# A minibinder against a cyclophilin-like domain

Let's begin with a tyrosine. It sits on a strand of our target, a cyclophilin-like domain-containing protein from Intestinibaculum porci, with another tyrosine just two positions along. Our binder is a 94-residue minibinder. Every structure and outcome you will see is computed, with binding judged from models of the complex and never measured.

Here is the target: MKAIIAGKEISISLYQTATAENLMRVLPTGLDFHAFAHEYRAMGRHALNVAHVPMTSKLAKNSLYYDDRLEALCLMKDDVDITPEKRTCLARLSAEDVASLDGLEQFYVYLDNDEE

And here is the starting binder: MKLKKGLTKKERKKAKVLREVAEILIDEMEKIRNENGKYLSKKDRKKYKTYIKLMRKKAKNLELKDYKNVVYKASANLKTLEDLVKKGKEEAKQ

That tyrosine is the target's Tyr108, and its neighbour is Tyr110. Binder helix 1 lies across them, with salt bridges to the target's Asp112 and Arg45, while helix 3 runs past the target's Ile4, Ala6, Gly7 and Leu104. Each round mutates the best design so far, which I'll call the parent.

## Around Asp112, Gly7 and Gln106

In round 1, Lys14Arg + Glu82Gln is likely an improvement. On helix 1, the binder's arginine keeps the lysine's salt bridge to the target's Asp112 and also rests against that residue. On helix 3, the binder's Gln82 sheds a negative charge and brushes the target's Gln106 as well as Leu104. We can't divide the credit, and both mutations go forward.

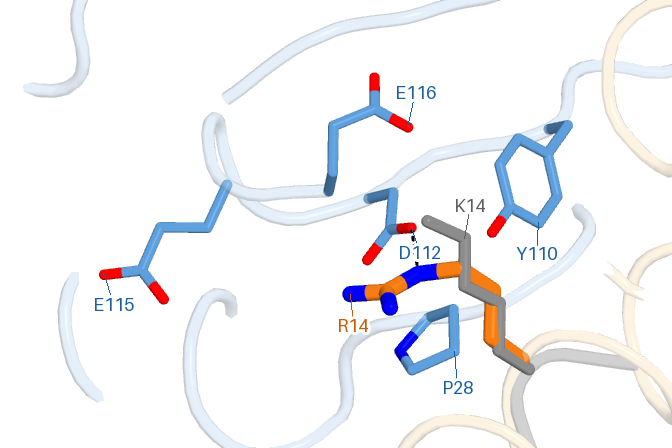
Lys14Arg near the target's Asp112, with the old side chain in gray, the new one in orange and target residues in blue. In every panel, a dashed line is a polar contact in that particular model; the description keeps to bonds found in a majority of the models.

When round 2 introduces Ser75Thr into the parent, predicted binding declines. On helix 3, either side chain touches the target's Ala6 and hydrogen-bonds to the backbone of its Gly7, so the contacts don't explain the loss. Perhaps the extra methyl group is awkward so close to that loop. Serine stays.

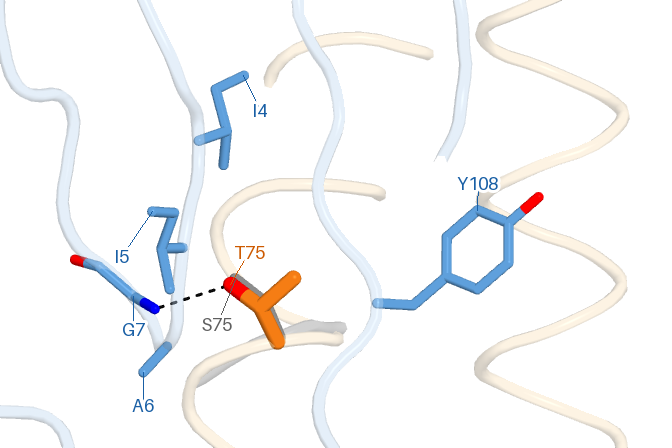
Ser75Thr beside the target's Ala6 and Gly7.

In round 3, Glu28Gln increases the binder's computed affinity. This helix 1 glutamate only grazed the target's Gln106, whereas glutamine settles against it and hydrogen-bonds to the target's Asp32. That makes chemical sense, since an amide can donate to a carboxylate that an acid would repel. Elsewhere, the binder's Leu25 meets the target's Tyr108, and its Gln82 gains contact with Leu104 and a hydrogen bond to the Glu105 backbone. We carry this forward.

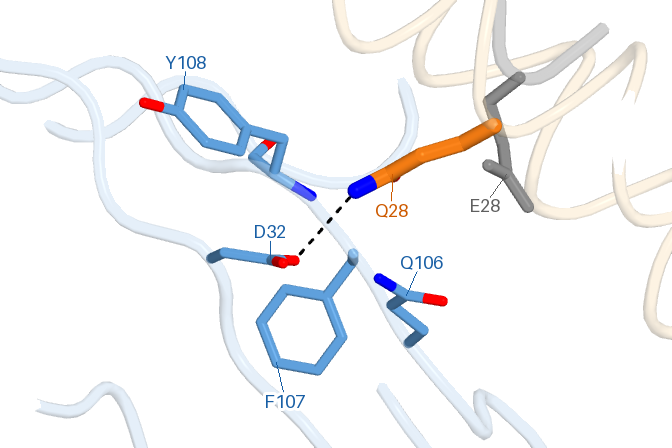
Glu28Gln with the target's Asp32, Gln106 and Tyr108.

In round 4, predicted binding for Ala76Glu + Leu78His seems stronger than for the parent. Both sit on helix 3, and both stay marginal: position 76 skims the target's Ala6 and Gly7, and position 78 its Gln106, before and after. The contacts offer no explanation, but this becomes our parent.

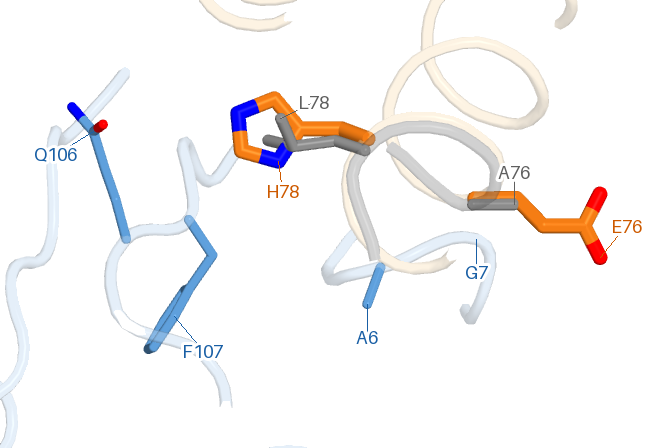
Ala76Glu + Leu78His near the target's Ala6, Gly7 and Gln106.

## The tyrosine pair and its flanks

The modelled affinity of Leu18Tyr + Ile24Tyr, in round 5, comes out far behind the parent's. On helix 1, Tyr18 contacts the target's Tyr110 as leucine did, and Tyr24 keeps the contact with Tyr108 while adding hydrogen bonds to Asp32 and Gln106. But look at the cost: the binder's Gln28 loses its bond to Asp32, and its Lys10 and Lys68 lose salt bridges to the target's Glu115 and Glu9. The larger rings may shift the whole binder, so new hydrogen bonds can come with a net loss. We keep the parent.

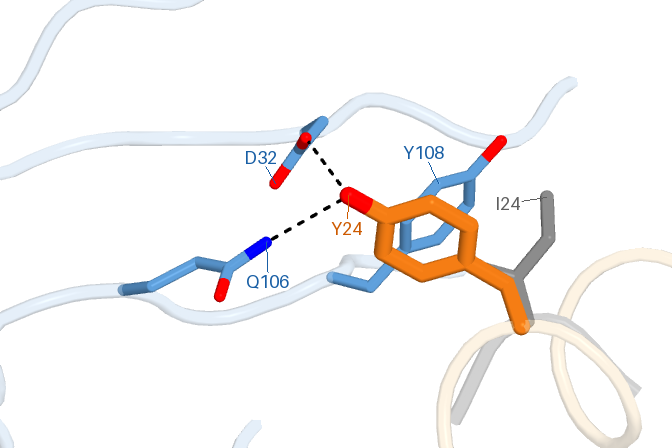
Ile24Tyr among the target's Asp32, Gln106 and Tyr108.

Round 6 brings Gln82Lys, and the predicted effect on binding is unfavorable. The parent's glutamine lies against the target's Leu104 and hydrogen-bonds to the backbone at Glu105 and Gln106. Lysine bonds to Gln106, backbone included, but gives up Leu104 and Glu105. An amide both donates and accepts hydrogen bonds, while lysine only donates, which may matter here. Other contacts shuffle too, with the binder's Lys10 trading the target's Glu115 for Glu116. Glutamine stays.

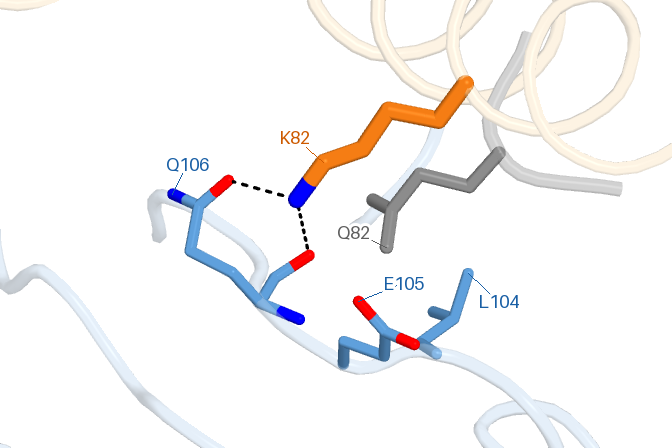
Gln82Lys beside the target's Leu104, Glu105 and Gln106.

Val21Thr, in round 7, is likely a wash. This helix 1 valine touches both of the target's tyrosines, while threonine retains only Tyr108. The side chains have nearly the same shape, which may be why the hydroxyl is tolerated. With nothing gained, valine remains.

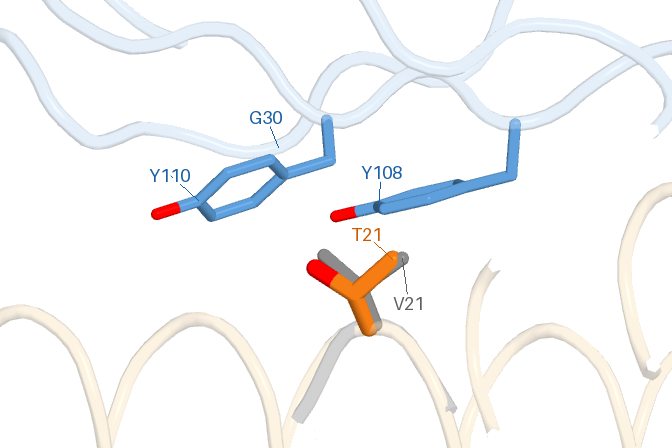
Val21Thr next to the target's Tyr108 and Tyr110.

When Val71Asp + Glu76Thr enters the parent in round 8, predicted binding falls sharply. The variant cannot be placed on the target with confidence, so we have no new contacts to read. In the parent, Val71 on helix 3 leans on the target's Ile4, while Glu76 hardly reaches Ala6 and Gly7. I suspect the charge put against a hydrophobic side chain, though the pair doesn't isolate it. Both are dropped.

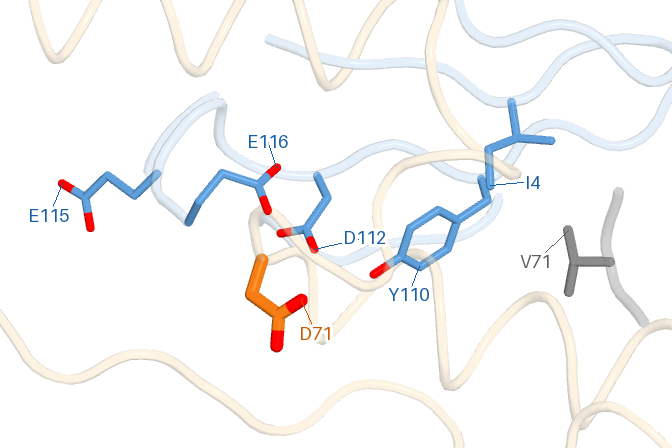
Val71Asp near the target's Ile4, with the variant laid onto the parent's pose.

## The Leu104 loop and the Tyr110–Asp112 strand

In round 9, Glu76Phe + Gln82Phe decreases the binder's computed affinity. Phe76 is as peripheral to the target's Ala6 and Gly7 as glutamate was. Phe82 lies against the target's Gly103 and Leu104, but its ring cannot make glutamine's backbone hydrogen bonds, a plausible source of the loss. The salt bridge from binder Lys10 to target Glu115 also goes. The parent stands.

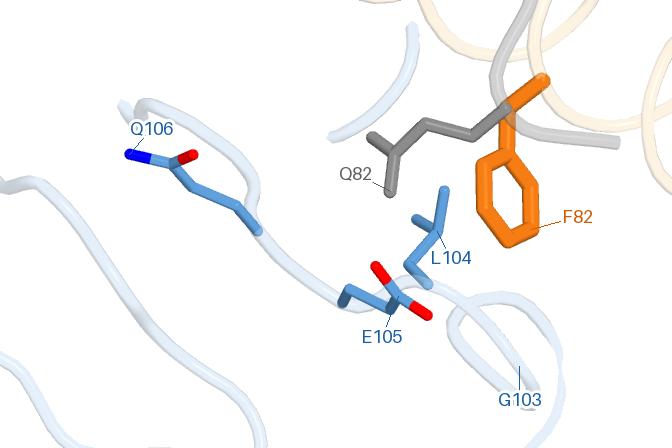
Gln82Phe with the target's Gly103, Leu104, Glu105 and Gln106.

Predicted binding for Arg14Lys + Asp83Ala, in round 10, seems level with the parent's. Lysine makes less contact with the target's Asp112 but preserves the salt bridge. On helix 3, Ala83 gives up a faint touch on the target's Leu104, and the binder's Lys79 gains a hydrogen bond to the backbone of target Ser100. Either positive residue appears to serve at 14, unless the two mutations offset each other. Neither is adopted.

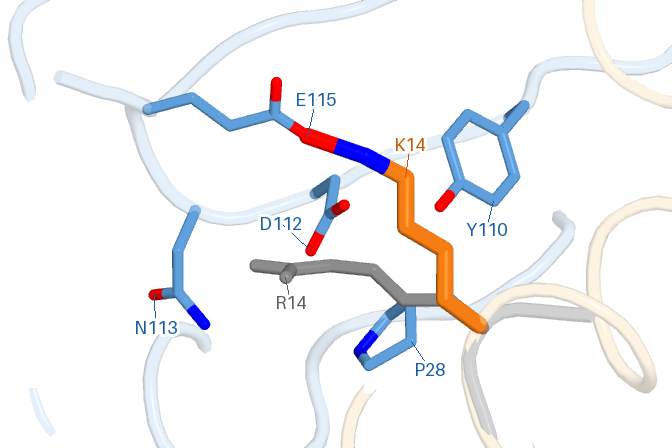
Arg14Lys near the target's Asp112 and Tyr110.

In round 11, the modelled affinity of Arg14Leu comes out far behind the parent's. Leucine finds hydrophobic partners in the target's Pro28 and Tyr110, but the salt bridge to Asp112 is gone. Put this single mutation beside the previous round, and we can infer that the positive charge matters more than the extra packing. Arginine stays.

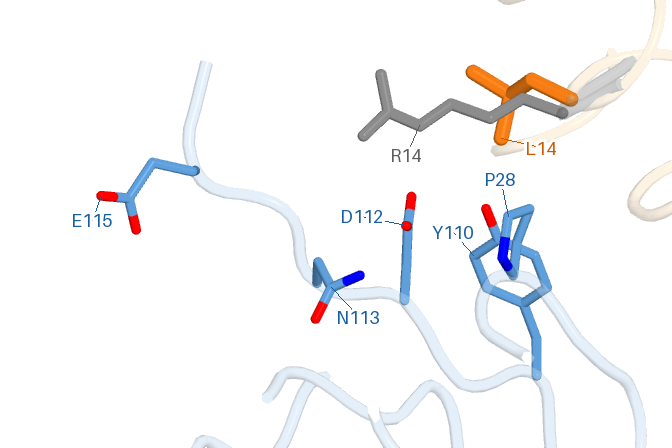
Arg14Leu among the target's Pro28, Tyr110 and Asp112.

For round 12 we have Leu18Asn + Ile24Val, with an unfavorable predicted effect. The partners don't change: binder position 18 still meets the target's Tyr110, and position 24 its Tyr108. Asparagine is more polar and valine is smaller, so they may cover those rings less well, though we can't say which is responsible. We leave both behind.

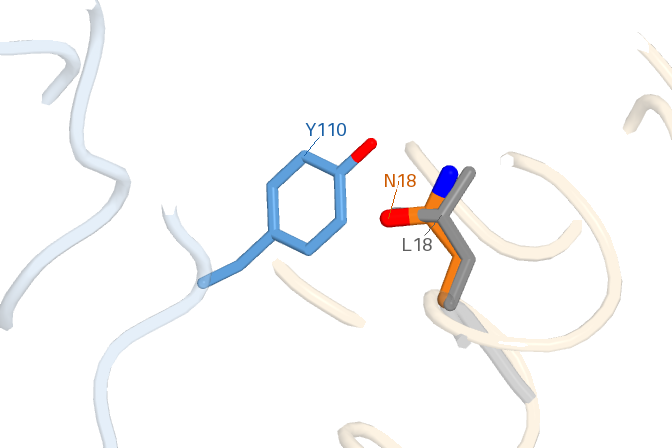
Leu18Asn beside the target's Tyr110.

## From Arg45 across to Gly103 and Gln106

Glu20His + Lys86Arg, in round 13, is likely a wash. On helix 1, histidine forfeits the salt bridge to the target's Arg45 and only brushes that residue and Tyr108. On helix 3, arginine turns a glancing contact with the target's Gly103 into a close one with a backbone hydrogen bond. A loss and a gain may cancel, or both may be small. The parent is unchanged.

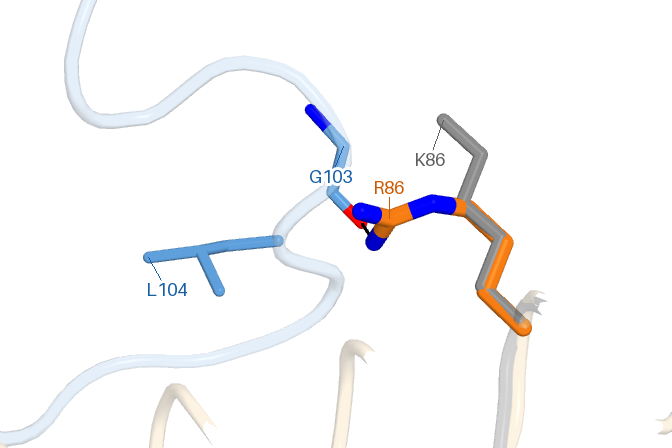
Lys86Arg near the target's Gly103 and Leu104.

When round 14 introduces His78Tyr + Lys79Met, predicted binding declines steeply. On helix 3, Tyr78 makes fuller contact with the target's Gln106, and Met79 touches Ala6 and Leu104 just as lysine did. The binder's Lys68 also comes near the target's Lys2, a like charge. That may hurt, as may removing the charge at 79, but the contacts don't account for so large a drop. Neither mutation is kept.

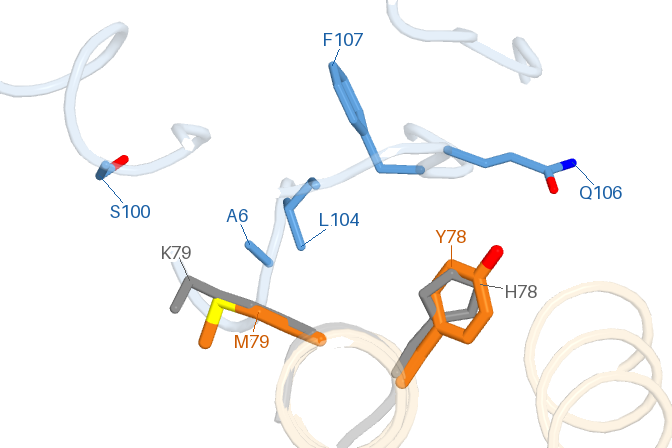
His78Tyr + Lys79Met with the target's Ala6, Leu104 and Gln106.

In round 15, Arg14Tyr + Val21Tyr greatly decreases the binder's computed affinity, and no reliable binding arrangement emerges. Position 14 loses the charge that paired with the target's Asp112, which the leucine variant suggests is costly in itself. Tyr21 may also be too bulky for valine's place against the target's Tyr108 and Tyr110, but we can't separate that effect. We stay with the parent.

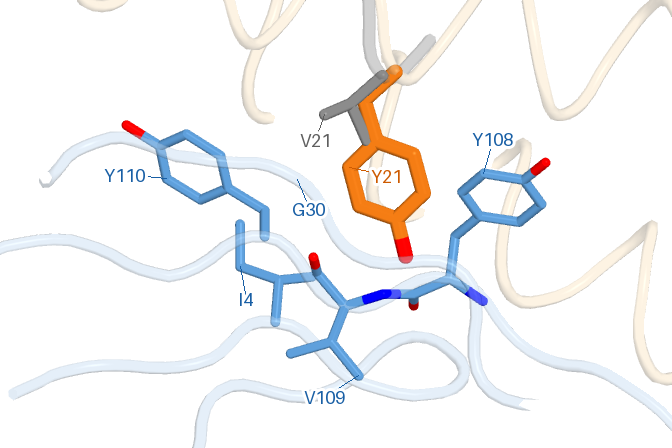
Val21Tyr with the target's Tyr108 and Tyr110.

In round 16, predicted binding for Gln82Ile seems weaker than for the parent. Isoleucine holds on to the target's Leu104 but cannot hydrogen-bond to the Glu105 and Gln106 backbone. Farther off, the binder's Arg14 picks up the target's Pro28, while its Gln28 loses the bond to Asp32. Hydrophobic contact alone appears insufficient at 82, and glutamine stays.

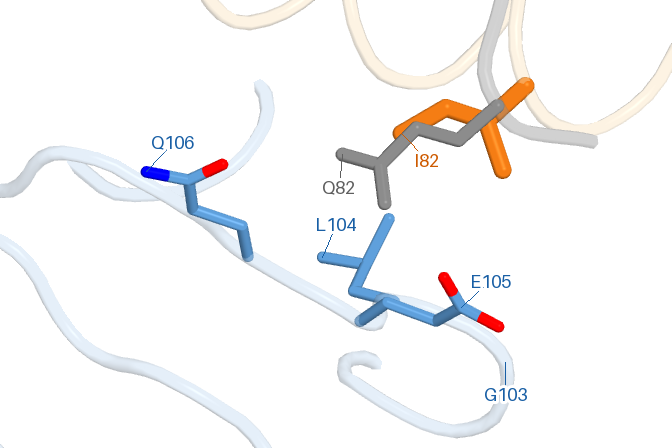
Gln82Ile beside the target's Leu104, Glu105 and Gln106.

## The whole interface

So the best design is the parent from round 4, carrying Lys14Arg + Glu28Gln + Ala76Glu + Leu78His + Glu82Gln. It is predicted to bind far better than the start, and its modelled interface is a confident one.

Here is its sequence: MKLKKGLTKKERKRAKVLREVAEILIDQMEKIRNENGKYLSKKDRKKYKTYIKLMRKKAKNLELKDYKNVVYKASENHKTLQDLVKKGKEEAKQ

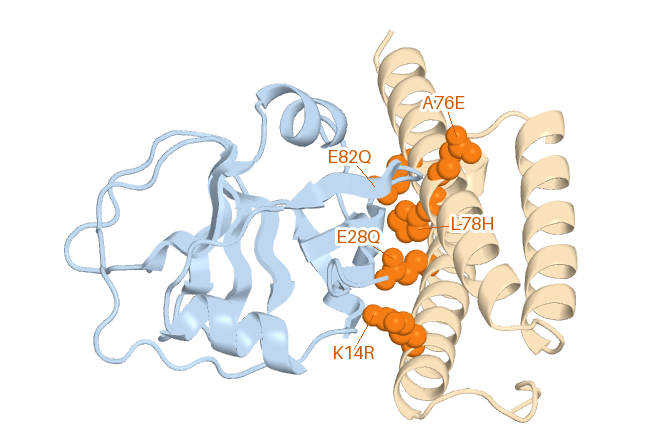
The final complex, with the target in pale blue, the binder in pale orange and side chains that differ from the start as orange spheres.

What does this target want? Over its Tyr108 and Tyr110, the predictions favor modest aliphatic side chains on helix 1: the binder's Val17, Leu18, Val21, Ile24 and Leu25, with threonine tolerated at 21. On helix 3, they favor keeping Val71 against the target's Ile4, Lys79 against Ala6 and Leu104, and a small serine at 75 for the Gly7 backbone.

Around that core, they favor well-matched polar groups: a positive charge at binder position 14 for the target's Asp112, glutamine at 28 for Asp32, and glutamine at 82 for Leu104 and the Glu105–Gln106 backbone. Glu76 and His78 help as a pair, for reasons we can't see.

The predictions argue against an uncharged residue at 14, threonine at 75, and lysine or hydrophobic replacements at 82. More tentatively, since these came only in pairs, they discourage tyrosines at 18, 21 and 24, smaller or more polar residues at 18 and 24, an acid at 71, and tyrosine at 78 with methionine at 79.